# A nanobody against a DUF374 domain-containing protein

Target, from Eubacteriales: MENMAKACLCRLYYGYLRLLEKTVRLEVEMPDIWTKDMPDRGAVIGFWHEDSFLMNLLLRRLSEGRDIAVIVTSDGRGDYIENMIKRCNGKAIRVPDGCRSRDFLRNLIEEAGCPGKTLAAAMDGPLGPRRVPKTLGFYLAEKGKKNFIEVQAGYSRAVCLNWRWDHYRIPLPFTSIKISLKDCGITGDRNAVLPG

Starting nanobody: EVQLVESGGGLVQPGGSLRLSCAASGRTSSIQAVGWFRQAPGQEREFVALIFEIGGLTDYSDSAKGRFTISRDNAKNTVYLQMNSLKPEDTGVYFCAATTSGPYYYDYWGQGTQVTVSS

Computed backbone of the complex, before any changes:
């Protein structure tokens, strides 16, 4: 019953996502390093949890010719998100809870180090506080010797769920969305640009 | 802010064990990871182990794998480093450090505790 309800909700969410794919005007500003080097090198992508819906639109576009995995929690929200990621031709990496594997982070670091592999995570998630970046994504970028790429998004029209901790944004059909992929540099460099 | 105090260092014979403690105080809810580092005389500080708040995920240096275990007691706001099968090469000052934000790795450092492994 719960798995069927999750699958149904995921189909409705994906249906709206497909409507947006057909109706929104999406402008993506990419740095030269992303277009010239990143298919071969990969990156770590950080997005704000408020833009998680948009990332499903962006994931399909970014995954063309790239190996992208999204880091997701193991709880029930993670199951829902993983289903949506799979429908967008992505891969989910589930963070274990409860009993922790000694090798999980080591394996994740090895994956981050693979040429051409890109890892994505919400910088302030899963539980916030809003717009306070978590360290794990930067750690993976450092260990993988990869640039950290911040997703910055602007919407001409969106529903903002301001009662949520993340102020979740859902674009409306026929809206204009401007996405900037900001190159924050290689983490661990004192000159790296901070997200935000 | 965050204050870190190490304890548990000392003199031990090769093959022995020590347990280091890193007690945190202040705004401990902002801590996202705690790491242990060590520094031998005339050498650069090197990474030993870390533990993330999220998921309790851990990572170890090659020299620490299989011999050291990092753990956390949330009730005491304390991170431990259990060091077994100690070798003379493990001698040095051990520091704990905490990170509270993104690319600023290890914003807060303890004063260090000496570990000496000698016969």
């Amino acid at each position: 019953m719960e798995n069927m309800a999750k699958a149904c909700l995921c189909r409705l969410y994906y249906g709206y996502l497909r409507l947006l794919e057909k109706t929104v005007r999406l402008e993506v500003e990419m740095p030269d390093i992303w277009t010239k080097d990143m298919p071969d090198r990969g990156a770590v992508i950080g997005f704000w949890h408020e833009d998680s819906f948009l990332m499903n639109l962006l994931l399909r576009r970014l995954s063309e010719g790239r190996d992208i995995a999204v880091i997701v929690t193991s709880d029930g929200r993670g199951d829902y998100i993983e289903n949506m990621i799979k429908r967008c031709n992505g891969k989910a990496i589930r963070v274990p809870d409860g009993c922790r594997s000694r090798d999980f982070l080591r394996n994740l670091i090895e994956e981050a180090g693979c040429p051409g592999k890109t890892l994505a995570a919400a910088m302030d998630g899963p539980l916030g506080p809003r717009r306070v970046p978590k360290t794990l994504g930067f750690y993976l970028a450092e260990k993988g010797k990869k640039n950290f790429i911040e997703v910055q998004a602007g919407y001409s029209r969106a529903v903002c769920l301001n009662w949520r901790w993340d102020h979740y944004r859902i674009p409306l059909p026929f809206t204009s969305i401007k996405i900037s992929l900001k190159d924050c540099g290689i983490t661990g460099d004192r000159n790296a640009v901070l997200p935000g | 802010e965050v204050q870190l105090v190490e304890s548990g260092g000392g003199l031990v014979q090769p093959g022995g064990s020590l347990r280091l403690s890193c007690a945190a105080s202040g705004r401990t809810s902002s801590i996202q990871a705690v790491g242990w580092f060590r520094q031998a005389p005339g050498q650069e500080r090197e990474f030993v182990a870390l533990i993330f708040e999220i998921g309790g995920l851990t990572d170890y240096s090659d020299s620490a794998k299989g011999r050291f275990t990092i753990s956390r007691d949330n009730a005491k706001n304390t991170v431990y480093l259990q060091m077994n099968s100690l070798k003379p090469e493990d001698t040095g000052v051990y520091f704990c450090a905490a990170t509270t934000s993104g690319p600023y790795y290890y914003d807060y450092w303890g004063q260090g505790t000496q570990v000496t492994v000698s016969s």

The site combined helical target residues, including Phe104, Leu105, Thr135, Leu136, Phe138 and Tyr139, with loop residues such as Val95 and Pro133. Numbering runs sequentially along each chain, without an antibody scheme. Every structure and binding effect here was computed, and none was measured.

Each candidate was compared with the parent sequence, meaning the best design up to that point. All changes were in the binder.

## CDR2 and the surface around target Tyr139

Adding Leu50 to Val and Gly56 to Asn was predicted to tighten binding. Valine rested against target Tyr139 as leucine had, and position 56 made no lasting contact either way, so the contacts left the gain unexplained. This became the parent sequence.

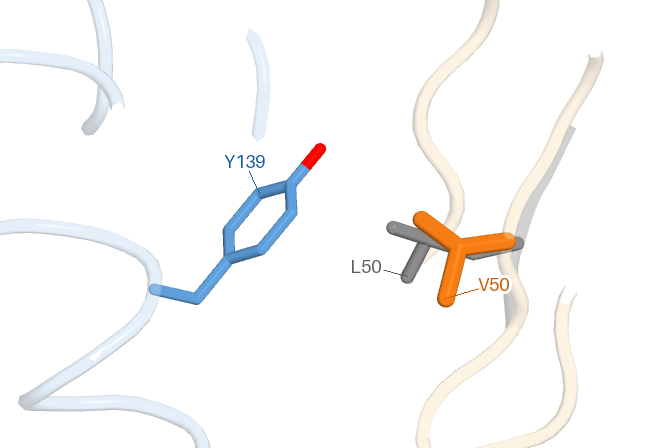
Leu50 to Val beside target Tyr139, with the old side chain gray, the new one orange and the target blue. Here and below, any dashes link polar atoms that lie close in one sampled model; the description keeps to bonds found in a majority of the models.

The bottom line on Gln32 to Glu, in CDR1, with Asp59 to Trp was poorer predicted binding. Glutamine had hydrogen-bonded to target Pro133 and Thr135, and aspartate to target Tyr139. In a different pose, glutamate merely grazed Thr135, while tryptophan lay against another patch, including target Trp48 and Met123. Losing those polar anchors may have let the binder move.

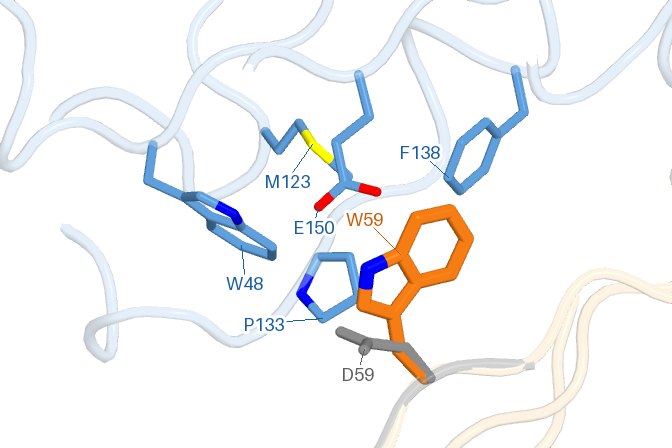
Asp59 to Trp near target Trp48, Met123 and Phe138, with the old binder overlaid on the new pose.

When Leu57 to Asp and Tyr104 to Met were applied, modelled binding weakened sharply, with no reliable pose. Leucine had nestled against target Phe104 and Leu105, an oily surface where a charge would probably be costly. The CDR3 tyrosine had covered target Thr135, Phe138, Tyr139 and Glu142.

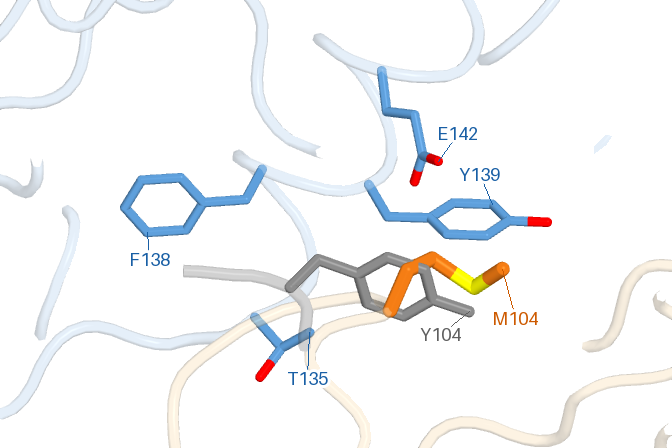
Tyr104 to Met, overlaid on the parent pose near target Thr135, Phe138, Tyr139 and Glu142.

For Val50 to Pro, Thr99 to Val and Tyr104 to Leu, the affinity forecast was essentially flat. Positions 50 and 99 kept their respective target partners, Tyr139 and Thr135. Leucine reached only Tyr139, but binder Phe47 joined it there, and binder Lys65 left the like-charged target Arg106. Gains and losses may have cancelled, and the parent stayed.

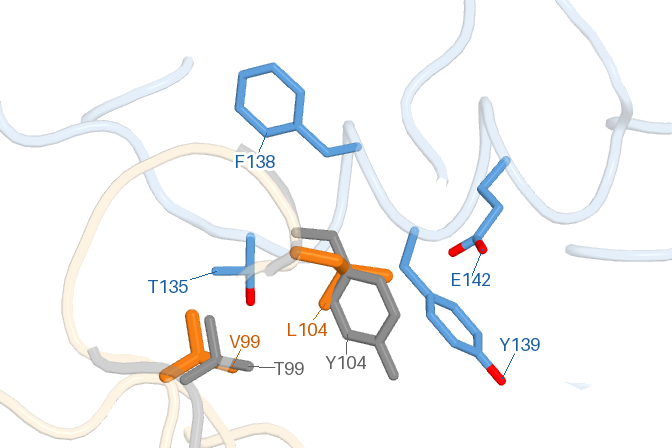
Tyr104 to Leu and Thr99 to Val near target Thr135, Phe138, Tyr139 and Glu142.

Introducing Val50 to Met, Leu57 to Trp and Ser101 to Thr was expected to make binding much weaker. No dependable pose emerged. Binder Ser101 had only skimmed the target, whereas the other two changes put larger side chains against target Tyr139, Phe104 and Leu105, so crowding was one possibility.

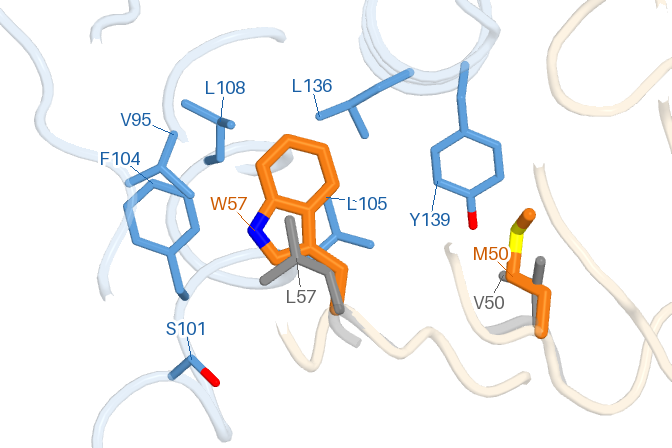
Leu57 to Trp and Val50 to Met, overlaid on the parent pose near target Phe104, Leu105 and Tyr139.

## The loops around target Pro133 and Thr135

The verdict on Ser101 to Thr, Gly102 to Pro and Tyr104 to Arg was reduced predicted affinity. Glycine had shared a backbone hydrogen bond with target Pro133; proline, which has no amide hydrogen, made packing contacts instead. Threonine held nothing steadily, and arginine left the tyrosine's broad patch, just brushing target Leu194. Binder Tyr105 gained hydrogen bonds to the target backbone, apparently too little compensation.

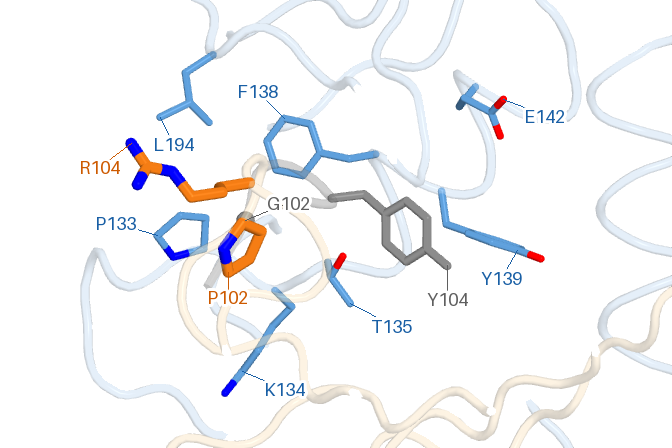
Gly102 to Pro and Tyr104 to Arg near target Pro133, Thr135, Phe138 and Leu194.

With Gly55 to Leu and Gly102 to Thr in place, predicted binding fell steeply, and the binder could not be placed with confidence. Gly55 had made no stable contact, while Gly102 had bonded to target Pro133. Glycine permits turns that other residues resist, so either loop might have been strained.

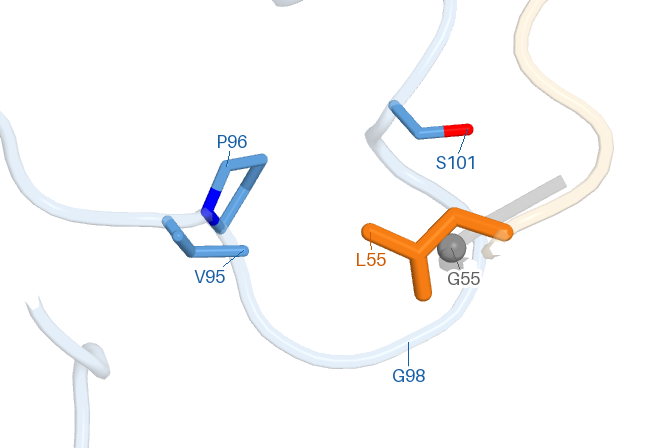
Gly55 to Leu near target Val95, Pro96, Gly98 and Ser101.

Phe52 to Ser, Asp59 to Lys and Tyr104 to Trp drew a far lower affinity prediction, without a trustworthy pose. This candidate removed a ring lying on target Leu105, Leu136 and Tyr139, reversed the charge of Tyr139's hydrogen-bond partner, and enlarged position 104. Any of these could have mattered.

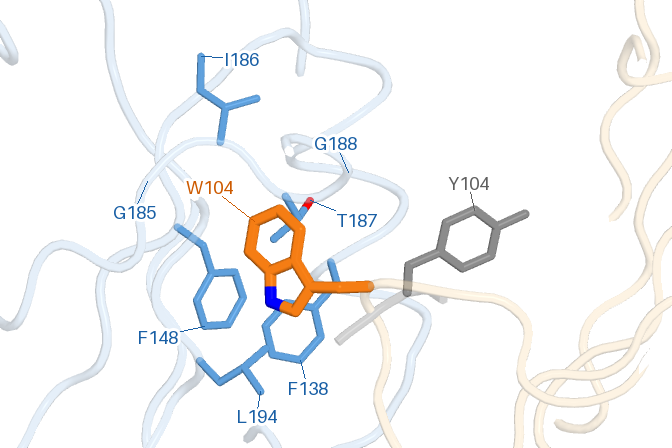
Tyr104 to Trp, overlaid on the parent pose near target Phe138, Thr187 and Leu194.

Adding Gln32 to Asp, Gly102 to Gln and Tyr104 to Leu was expected to make binding tighter. Aspartate kept hydrogen bonds to target Thr135 and sat beside target Lys134, plausibly a welcome neighbor for an acid. Leucine retained the tyrosine's contacts and added target Thr187. Position 102 lost its bond to target Pro133, but binder Pro103 now leaned on that residue. All three changes entered the parent sequence, with the credit undivided.

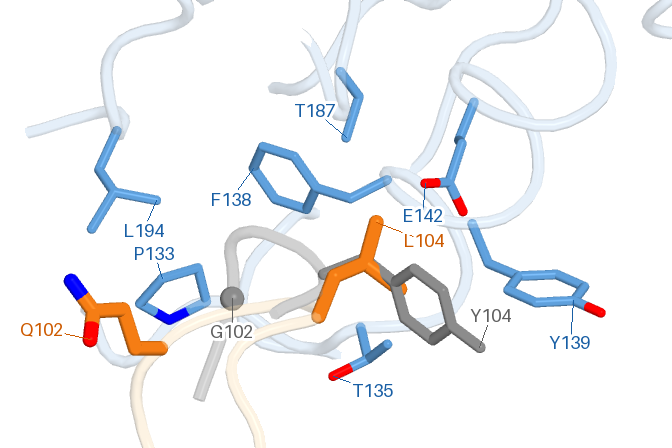
Tyr104 to Leu and Gly102 to Gln near target Pro133, Phe138, Tyr139 and Thr187.

## The hydrophobic patch at target Leu105 and Leu136

The bottom line on Leu57 to Lys with Gln102 to Leu was much poorer predicted binding. The pose became uncertain. Glutamine had lacked a steady partner, but Leu57 had touched target Val95, Phe104, Leu105 and Leu136, a nonpolar pocket that likely suited a positive charge no better than a negative one.

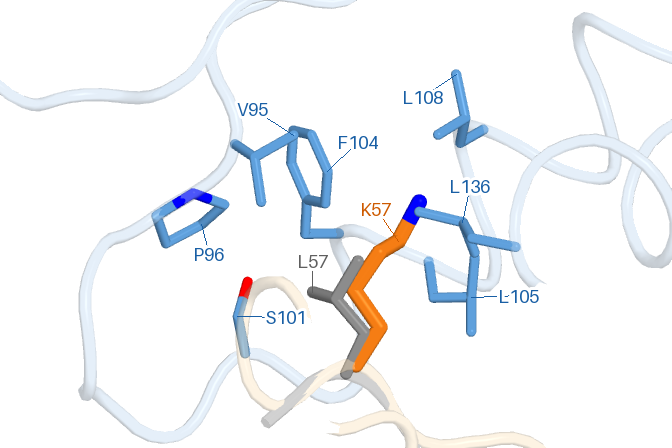
Leu57 to Lys, overlaid on the parent pose near target Val95, Phe104, Leu105 and Leu136.

When Phe52 to Leu, Gly55 to Arg and Leu57 to Ile were applied, computed binding dropped greatly, leaving no credible pose. Positions 52 and 57 stayed hydrophobic, so their shapes may have mattered. Alternatively, arginine may not have fitted where glycine had skirted the target's Val95 loop.

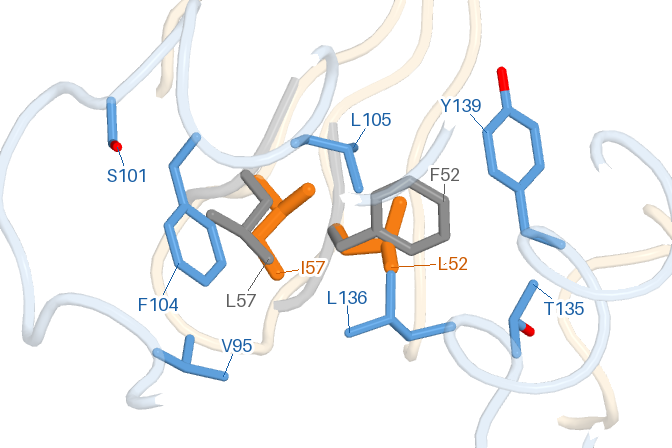
Leu57 to Ile and Phe52 to Leu, overlaid on the parent pose near target Leu105, Leu136 and Tyr139.

For Leu57 to Val with Gln102 to Tyr, the affinity forecast was sharply down. Valine kept only target Leu136 from leucine's pocket, suggesting insufficient reach. The pose shifted: tyrosine met target Pro133 and Phe138, and binder Asp59 formed a salt bridge with target Lys143, but binder Phe52, Pro103 and Leu104 each lost packing.

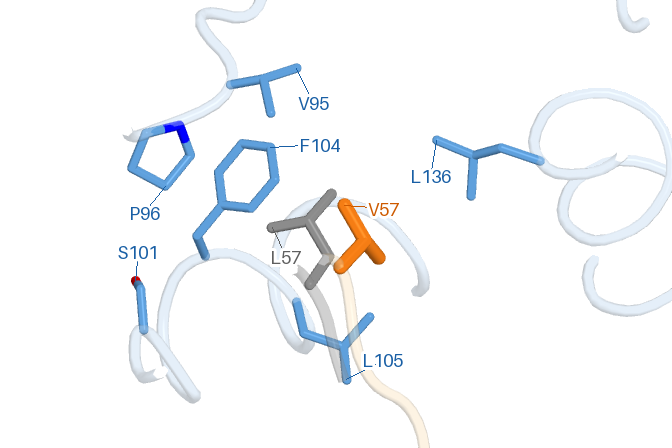
Leu57 to Val near target Val95, Phe104, Leu105 and Leu136.

## Contacts along the target's Thr135 helix

Introducing Asp59 to Ala and Ser101 to Glu was predicted to make binding far weaker. No convincing pose remained. Alanine could not reproduce the side-chain hydrogen bond to target Tyr139, and glutamate added bulk and charge where serine had lightly touched target Val132 and Pro133.

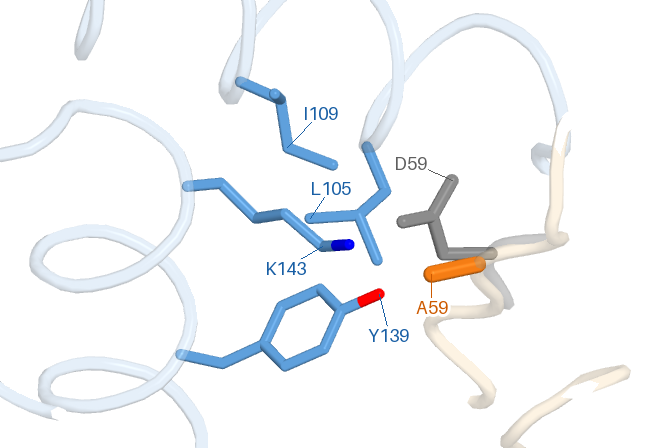
Asp59 to Ala, overlaid on the parent pose near target Ile109, Tyr139 and Lys143.

The verdict on Asp32 to His, Phe52 to Ser and Pro103 to Leu was a large predicted loss, again without a reliable pose. Aspartate had bonded to target Thr135, phenylalanine had covered target Leu105 through to Tyr139, and proline had rested on target Pro133 and Phe138. Disturbing all three loops obscured the cause.

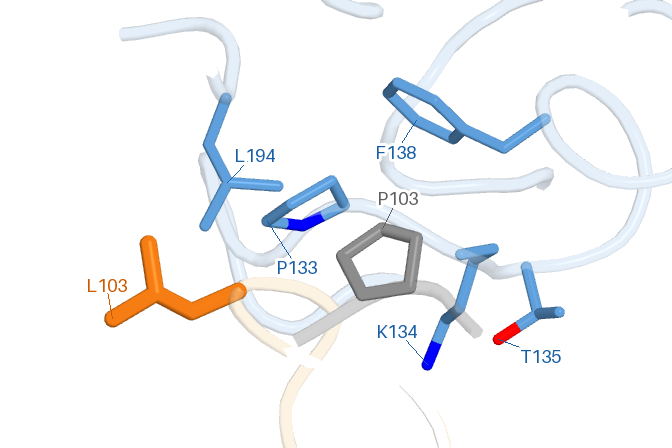
Pro103 to Leu, overlaid on the parent pose near target Pro133, Thr135 and Phe138.

With Asn56 to Ser and Thr99 to Asn applied, modelled binding stayed about the same. Position 56 remained free, while Asn99 sat more closely against target Thr135. That threonine gained a hydrogen bond to the backbone of binder Leu104 and lost one to binder Asp32, perhaps an even trade. Neither change was kept.

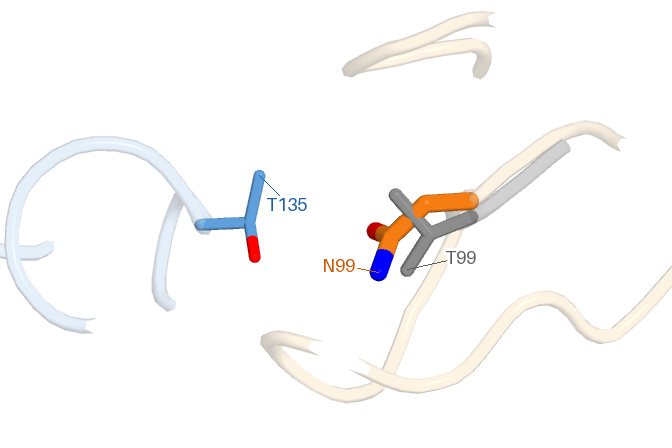
Thr99 to Asn beside target Thr135.

Val50 to Pro with Tyr105 to Lys drew a higher affinity prediction. Proline took over valine's contact with target Tyr139, and binder position 105 had no persistent partner before or after. The backbone of binder Leu104 gained a hydrogen bond to target Thr135, so the benefit may have been indirect. Both changes joined the parent sequence.

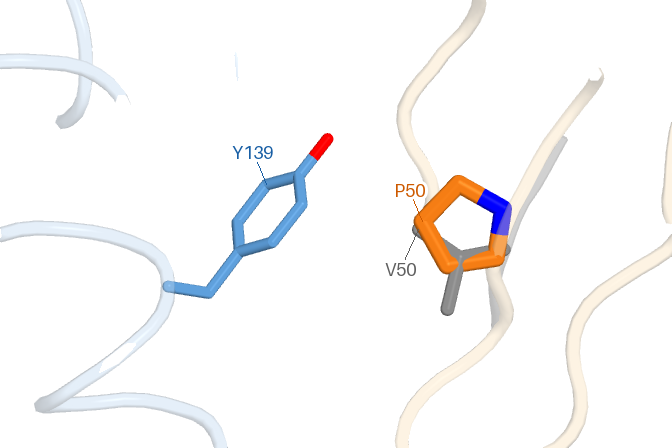
Val50 to Pro beside target Tyr139.

## CDR2 beside the target's Val95 loop

Adding Phe52 to Leu, Gly55 to Leu and Asp59 to Gly was expected to weaken binding greatly. The binder adopted another pose, losing Phe52's packing, Gly55's backbone hydrogen bond to target Ser101 and Asp59's bond to target Tyr139. Leu55 landed on target Ile71, Ala121 and Ala122, while the other two replacements hardly engaged.

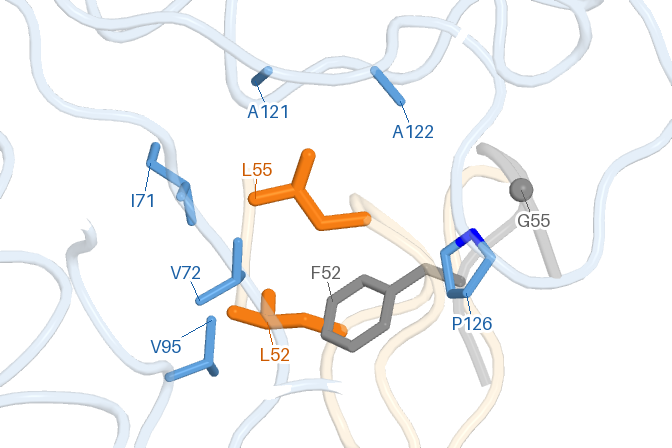
Gly55 to Leu and Phe52 to Leu near target Ile71, Val95, Ala121 and Pro126, with the old binder overlaid on the new pose.

The bottom line on Gly55 to Pro with Ser101 to Leu was far poorer predicted binding. Proline touched target Val95 but lacked the bond to target Ser101, and leucine only grazed target Val132. Binder Leu104 also lost its hydrogen bond to target Thr135. New polar contacts with target Arg106 and Thr135 apparently could not compensate.

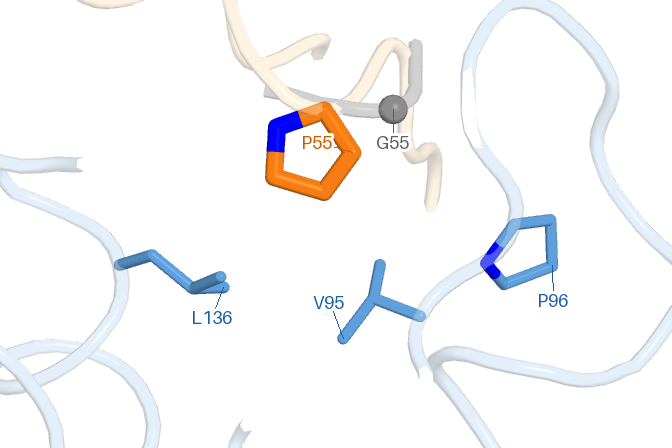
Gly55 to Pro near target Val95, Pro96 and Leu136.

## The whole interface

The best design overall carried Gln32 to Asp, Leu50 to Pro, Gly56 to Asn, Gly102 to Gln, Tyr104 to Leu and Tyr105 to Lys. It had a confidently modelled interface and was predicted to bind far better than the starting nanobody.

Final sequence: EVQLVESGGGLVQPGGSLRLSCAASGRTSSIDAVGWFRQAPGQEREFVAPIFEIGNLTDYSDSAKGRFTISRDNAKNTVYLQMNSLKPEDTGVYFCAATTSQPLKYDYWGQGTQVTVSS

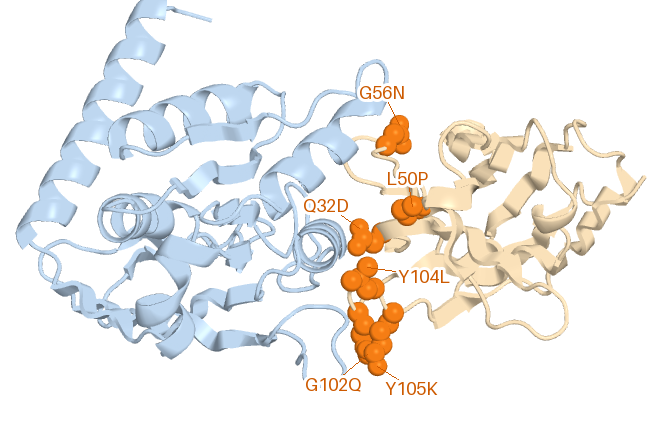
The final complex, with the target pale blue, the binder pale orange and the changed side chains as orange spheres.

So what did this target want? Changes always came in groups, so these preferences are inferences. In CDR2, the predictions favored binder Phe52 and Leu57 on the hydrophobic patch around target Leu105 and Leu136, Gly55 with its backbone near target Ser101, and Asp59 hydrogen-bonded to target Tyr139. Every candidate that altered one of these four fared worse. Beside Tyr139, binder position 50 suited a compact nonpolar residue, proline or valine.

Around target Thr135, the predictions favored a hydrogen-bonding aspartate at binder position 32, with Pro103 and Leu104 against target Phe138. They also favored a small serine at binder position 101 and glutamine or glycine at 102, while positions 56 and 99 seemed more forgiving. They argued against charge or altered shape at 57, losing the ring at 52, and any side chain at 55, even when the rearranged interface offered new contacts.